The surface covered by the binder was largely helical, with a pair of adjacent methionines, several acidic and basic side chains, and short loops alongside. It belonged to an HxlR family DNA-binding transcriptional regulator from Verrucomicrobiota, and the binder was a 66-residue minibinder.

Target sequence: MKRAVGEKEGAKGASGRRSPCPVACSLDLMGDRWTLLVVRDLMMGAERFKEITASPEGIPTNILSDRLGRLLESGVVVQVAAADGSRHPAYRLTEKGRELIPVLGAMRDWGLKWEEGTRVMAGREG

Starting binder: SEERRRDIATIRKVQKKYPENPNFQILMMFFPDDPTLYTEKERKYALILIKNFLRREREAEAARNQ

A model of the two together, with the target as the first chain:
């Protein structure tokens, strides 16, 4: 197969993607101030919509609804039946979503090191 | 307050019981180790997450016994 530099550049605009860079593609999904916090809350064990809204950052419900929809569509989150038989669904991270755990850990470590006023358990040595 | 003290005691009890549990370690990644340092919002949120953690642990144990 013949590879040309222009071929890769020409392919990137067809899907609405700005580039094939994996960081850029990841940011197209999660590059706002809320999406990774939703992932964080789910990895910490929140399951229901109302539980995610109880987090200290106080995500607005309309934003949470939109971000959960995007996470469901992308395969990061799956909807499951609530264990208590509630009509409200529960949400869990998929295997794809759980692979964001090290990413959030790195962000936590960077924030603890460089951003004044942050405090959290480091998870390894505190 | 008495509620604050009970909530802190609850968190400490779970920390003592499950210090090496991988799911509990993930839960606690974003909280200070010492629950007396939590804000009230953080403390209440941690209790919600702990409730779910304990339920999931019971469900996992029941599934292994089937």
């Amino acid at each position: 197969m013949k590879r040309a530099v222009g071929e890769k550049e020409g392919a990137k605009g067809a899907s609405g993607r700005r580039s094939p860079c994996p960081v850029a593609c990841s940011l197209d999904l999660m590059g706002d101030r809320w999406t990774l916090l939703v992932v964080r809350d789910l990895m910490m064990g929140a399951e229901r919509f109302k539980e995610i809204t109880a987090s200290p950052e106080g995500i607005p419900t309309n934003i949470l609804s939109d971000r959960l929809g995007r996470l469901l569509e992308s395969g990061v989150v799956v909807q499951v039946a609530a264990a208590d038989g509630s009509r409200h669904p529960a949400y869990r991270l998929t295997e794809k979503g759980r692979e964001l755990i090290p990413v959030l850990g790195a962000m936590r470590d960077w924030g603890l090191k460089w951003e004044e006023g942050t405090r959290v358990m480091a998870g390894r040595e505190g | 307050s008495e509620e604050r003290r009970r909530d802190i005691a609850t968190i400490r009890k779970v920390q003592k019981k499950y210090p090496e549990n991988p799911n509990f370690q993930i839960l606690m990644m974003f909280f200070p180790d010492d629950p007396t340092l939590y804000t009230e919002k953080e403390r209440k949120y941690a209790l919600i997450l702990i409730k779910n953690f304990l339920r999931r642990e019971r469900e996992a144990e029941a599934a292994r016994n089937q």

All structures and outcomes described here were model-based predictions, untested by experiment.

In the starting model, binder residues I26, M29, F30 and F31, on helix 2 and the following loop, gathered around target M43 and M44. Binder helix 3 laid Y45, I48, L49 and N52 along the target stretch from D41 to P56. Each trial edited the parent sequence, meaning the best binder up to that point, and only improvements were carried forward.

Trial 1 combined K to N at position 41 with R to Q at position 55, and the predicted consequence was weakened binding. On helix 3, binder R55 had formed a salt bridge with target E47, although it also lay near the positive charge of target R92. Binder K41 had only grazed target P56. Neither replacement held a steady contact. Losing the salt bridge was the likelier cause, but the edits were not tested separately.

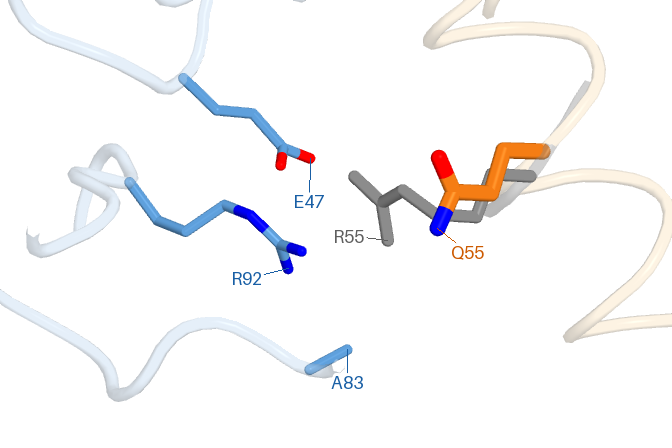
R to Q at position 55 is shown near target E47, A83 and R92, with the old side chain gray, the new one orange and target residues blue. Dashes in these pictures mark polar contacts in a single prediction; the discussion ignores those that don't recur across predictions.

Trial 2 set M to E at position 28 and F to Q at position 30 against the parent sequence, and the predicted advantage went to the parent. From its loop, binder F30 had nestled among target R40, M43, M44, L104 and R108, whereas Q30 merely brushed target V120 and M121. Binder E28 gained only a glancing contact with target R108. Elsewhere, binder P32 met target A122 and binder L37 lost its backbone hydrogen bond to target R119. Removing the ring from its largely nonpolar surroundings plausibly hurt, though the other edit may have contributed.

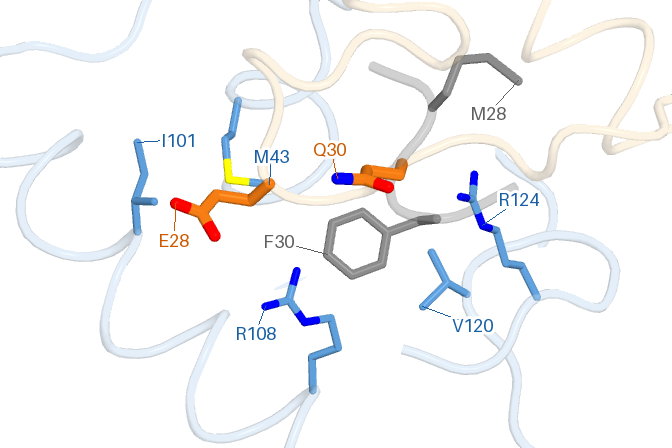
F to Q at position 30 and M to E at position 28 appear with target M43, I101, R108, V120 and R124, the old binder laid onto the new pose.

In trial 3, with F to Y at position 30 on the binder, computed binding was flat against the parent sequence. Tyrosine kept the contacts with target R40, M43, M44 and R108 but not L104, and binder M29 came away from target M43. Retaining the ring apparently sufficed, with no net benefit from the hydroxyl.

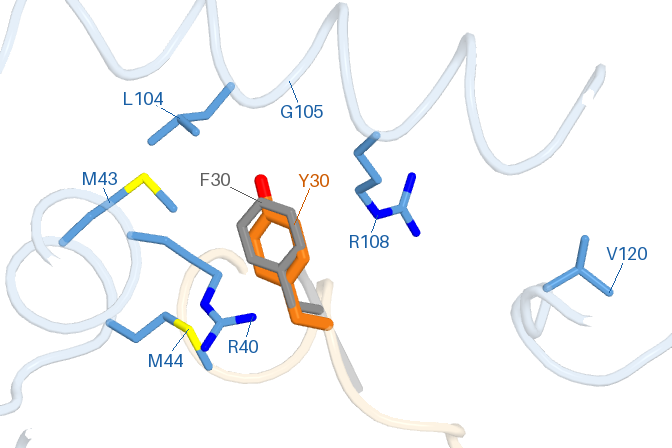
F to Y at position 30 is shown among target R40, M43, M44, L104 and R108.

Trial 4, I to E at position 48, was modelled as a probable impairment of binding to the target, and a large one. Binder I48 had rested against target E51, so the edit put two negative charges side by side. Repulsion was the likely explanation. New contacts elsewhere, from binder I26 to target I101 and from binder Y45 to the backbone of target E51, did not compensate.

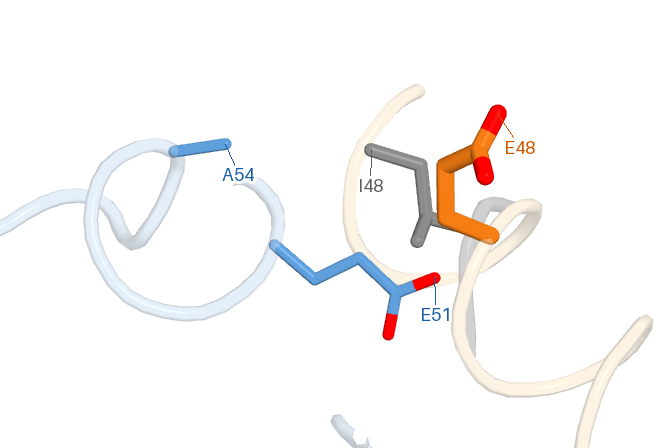
I to E at position 48 is drawn beside target E51 and A54.

Trial 5 made the edit Q to K at position 25, and the expected consequence was preserved binding. Neither side chain at this helix 2 position held a steady contact with the target, so the added charge presumably had little to act on.

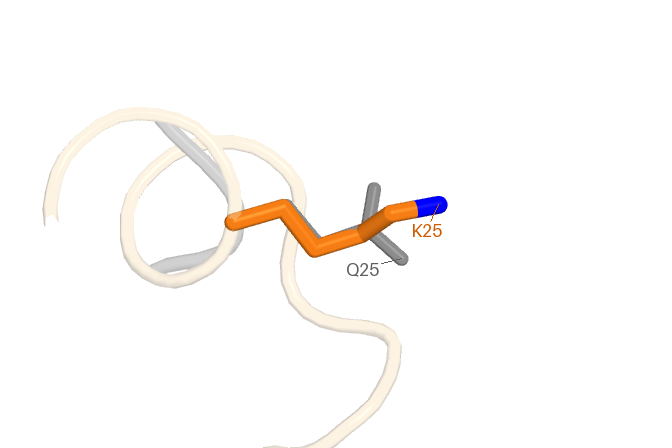
Q to K at position 25 is shown with no target residue near enough to draw.

Trial 6 compared M to E at position 29 with the parent sequence, and modelled binding favored the parent. Glutamate kept the backbone hydrogen bond to target R108 and leaned against that residue, but gave up methionine's contact with target M43. That contact had vanished harmlessly in trial 3, so the cost may have come from placing a carboxylate, which prefers water, beside a nonpolar patch.

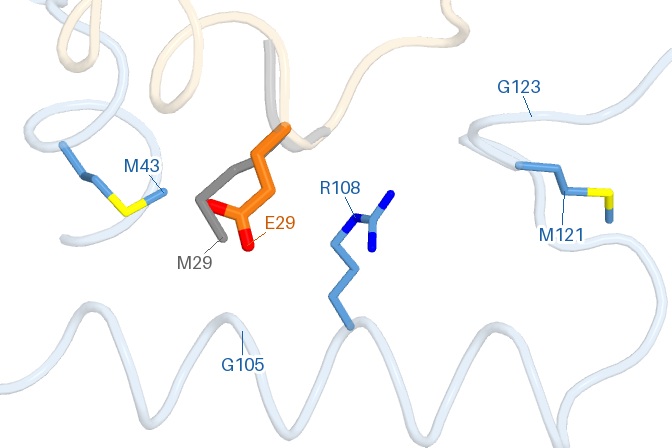
M to E at position 29 appears with target M43, G105, R108 and M121.

In trial 7, F to V at position 31 on the binder left predicted binding level with the parent sequence. Binder F31 had lain against target M44, while the smaller valine only skimmed target M44, V120 and M121. Binder M29 again lost touch with target M43. This loop position seemed not to need a large ring.

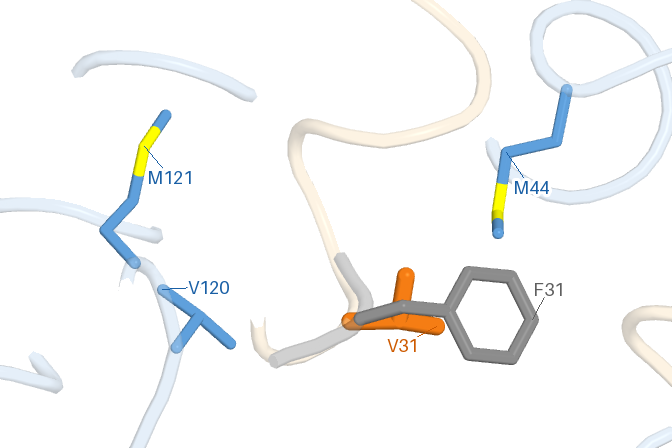
F to V at position 31 is shown near target M44, V120 and M121.

Trial 8 paired E to S at position 42 with Y to S at position 45, and the prediction was a severe impairment. Binder E42 had formed a salt bridge with target R119. Binder Y45 had covered target D41, A54, S55 and P56 and hydrogen-bonded to the aspartate. The variant could not be placed reliably on the target, leaving its contacts unknown. Two small serines probably removed too much of the helix 3 binding face, though their shares could not be separated.

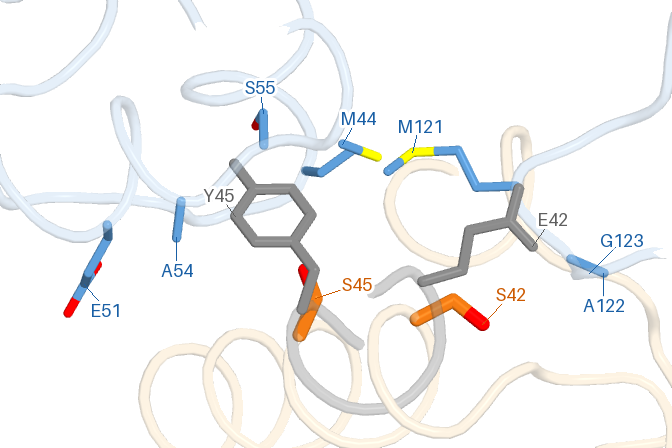
Y to S at position 45 and E to S at position 42 are drawn with target M44, E51, A54, S55 and M121.

Trial 9 introduced I to L at position 26, with strengthened binding as the predicted consequence. Leucine kept the contact from helix 2 to target M43 and also reached target I101. It has the same size as isoleucine but branches farther from the backbone, which may have helped it span both nonpolar side chains. L26 became part of the parent sequence.

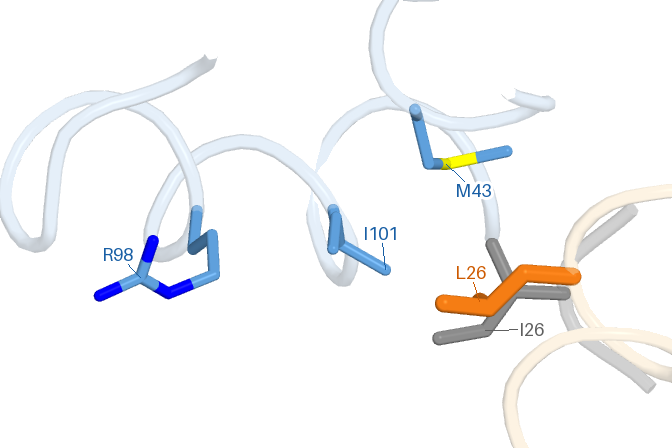
I to L at position 26 is shown with target M43, R98 and I101.

Trial 10 weighed M to E at position 29 plus F to W at position 30 against the new parent sequence, which held a large computed advantage. Binder W30 touched the same target residues as phenylalanine had. Binder E29 made a salt bridge with target R108, replacing methionine's backbone hydrogen bond and its packing against target M43 and R108. Binder F31 also left target M44. Glutamate had already been unfavorable alone, and the bulkier ring may have added to the cost by displacing its neighbors, but tryptophan was never tested by itself.

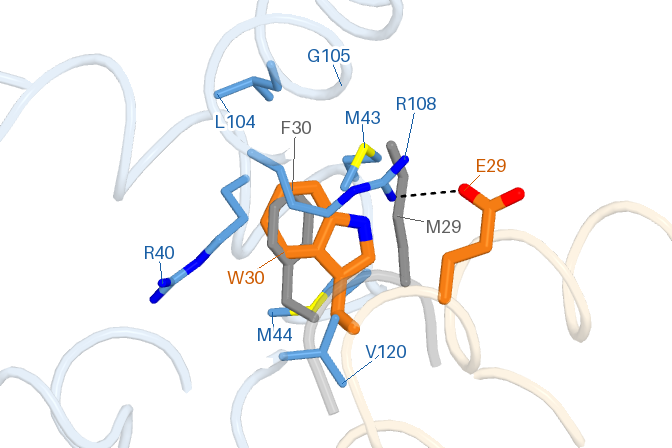
F to W at position 30 and M to E at position 29 appear among target R40, M43, M44, L104 and R108.

In trial 11, Y to I at position 45 on the binder sent predicted binding far below that of the parent sequence. Isoleucine still met target A54, S55 and P56, but lost both the packing and the hydrogen bond with target D41. Binder F30 slipped off target L104 while binder P32 gained target A122. A short, branched side chain seemed a poor substitute for a broad ring.

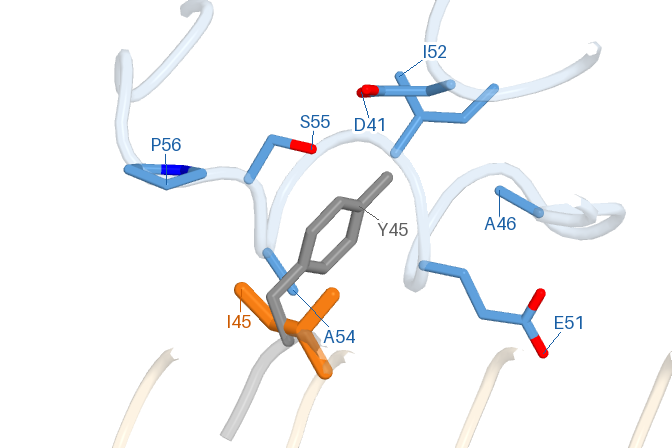
Y to I at position 45 is drawn against target D41, A54, S55 and P56.

Trial 12, Y to N at position 45, came out of the modelling as a probable major impairment. Asparagine lost target D41 and made only faint contact with target E51, A54, S55 and P56. Although capable of hydrogen bonding, it was presumably too small and polar to cover this surface.

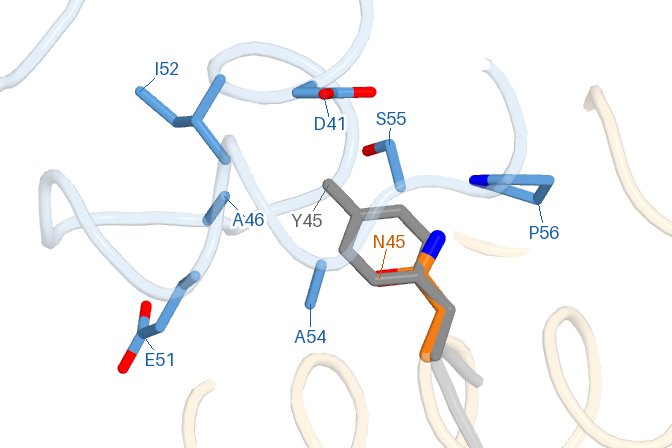
Y to N at position 45 is shown near target D41, E51, A54, S55 and P56.

Trial 13 made the edit Y to F at position 45, and the computed consequence was stronger binding. Phenylalanine kept the packing against target D41, A54, S55 and P56 without the hydrogen bond, suggesting that the ring was what mattered. A hydroxyl must shed water to enter an interface, and its bond to the aspartate may not have repaid that cost. F45 was carried forward.

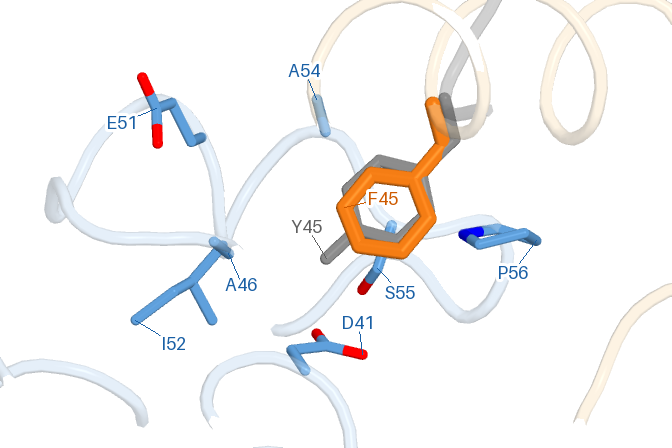
Y to F at position 45 appears with target D41, A54, S55 and P56.

Trial 14 set T to Y at position 10 and E to Q at position 42 against the parent sequence, and the predicted advantage went to the variant. Position 10, on helix 1, had no steady target contact before or after. Binder Q42 lay against target P56 as glutamate had, but lacked the salt bridge with target R119. The contacts did not explain the gain, and neither edit could be credited alone. Both were kept.

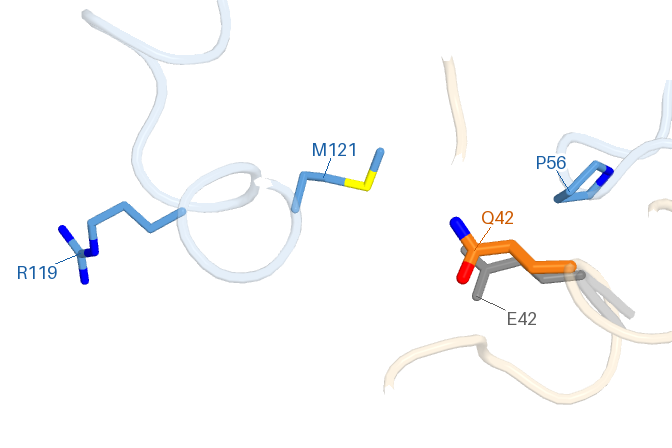
E to Q at position 42 is drawn beside target P56, R119 and M121.

In trial 15, with I to M at position 48 on the binder, expected binding was down from the parent sequence. Both side chains rested on target E51, so the contacts offered no explanation. Methionine is more flexible and may have paid more to be held in place.

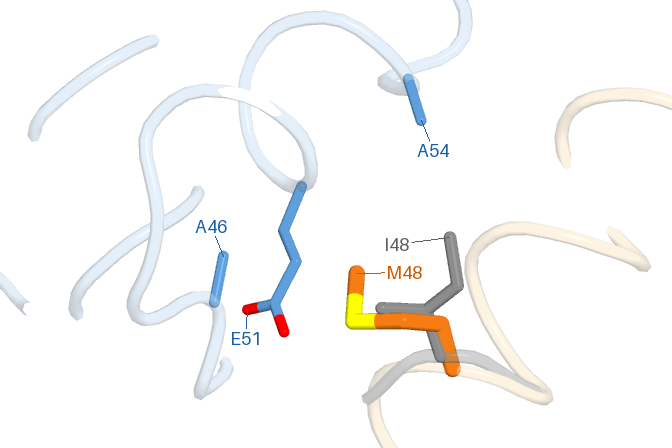
I to M at position 48 is shown with target A46, E51 and A54.

Trial 16, L to F at position 49, was predicted to impair binding to the target greatly. Binder L49 had fitted against target M44, G45 and A46, where a helix gives way to a loop. Phenylalanine kept these and added target D41, while binder M29 lost target M43. The ring was probably too bulky for a spot so close to the target backbone, despite its additional contact.

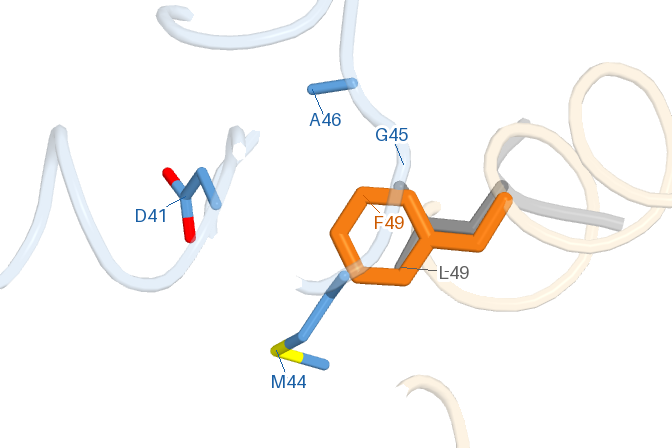
L to F at position 49 appears against target D41, M44, G45 and A46.

Trial 17 introduced F to H at position 45, with weakened binding as the modelled consequence. Histidine stayed on target A54, S55 and P56 and hydrogen-bonded to the backbone of target E51, but no longer reached target D41. Binder N52 also lost its packing against target E47. The smaller, more polar ring apparently gave up more than its hydrogen bond returned.

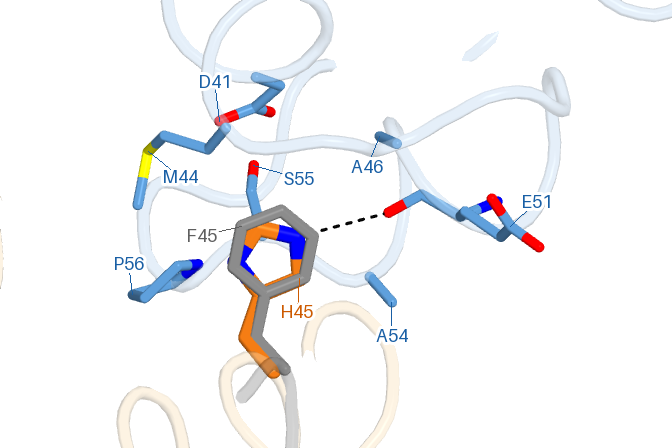
F to H at position 45 is drawn among target D41, E51, A54, S55 and P56.

Trial 18 compared L to Y at position 49 with the parent sequence, and the prediction favored the parent by a wide margin. Leucine had sat against target M44, G45 and A46, but no dependable bound arrangement emerged for tyrosine. As with phenylalanine, lack of room for a ring was a reasonable inference.

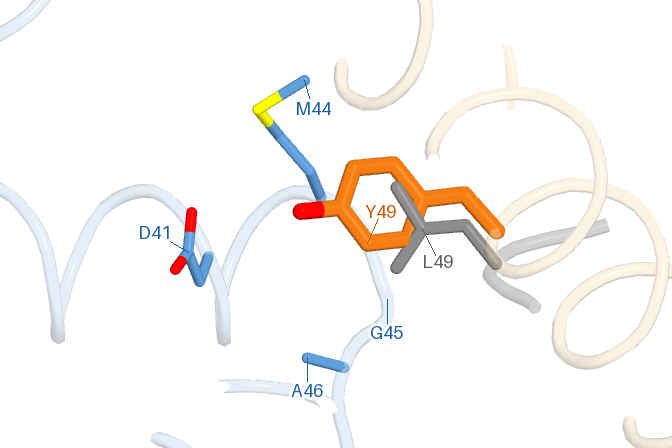
L to Y at position 49 is shown near target D41, M44, G45 and A46.

The best design overall came from trial 14. It carried T to Y at position 10, I to L at position 26, E to Q at position 42 and Y to F at position 45. Its interface was modelled with confidence, and its predicted binding was far better than that of the starting binder.

Final binder: SEERRRDIAYIRKVQKKYPENPNFQLLMMFFPDDPTLYTEKQRKFALILIKNFLRREREAEAARNQ

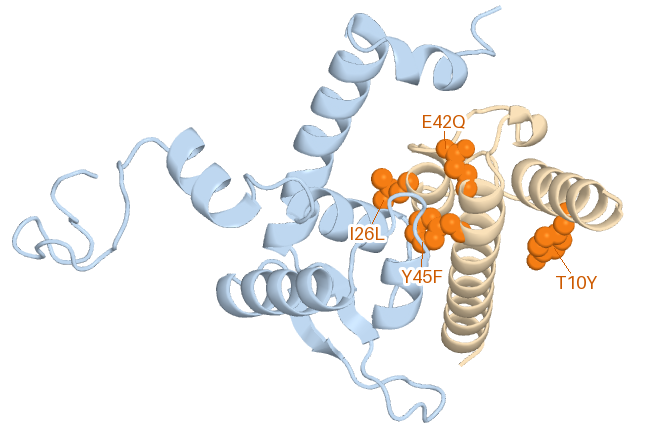
The whole final complex is shown with the target pale blue, the binder pale orange and the side chains that differ from the start as orange spheres.

For this target, the predictions favored well-fitted nonpolar side chains in two groups. Around target M43 and M44, they preferred leucine at binder position 26, methionine over glutamate at 29, and phenylalanine or tyrosine at 30, while 31 tolerated valine. Along helix 3, they preferred phenylalanine at 45 to cover target D41 and A54 to P56, isoleucine at 48 against target E51, and leucine at 49 against target M44 to A46. Binder N52, R55 and R56 supplied polar contacts around target E47 and E51, though none was tested alone, and binder Y10 and Q42 were favored only as a pair. The choices to avoid, by the same predictions, were glutamate at 29 or 48, methionine at 48, smaller or more polar side chains at 45, and aromatic rings at 49.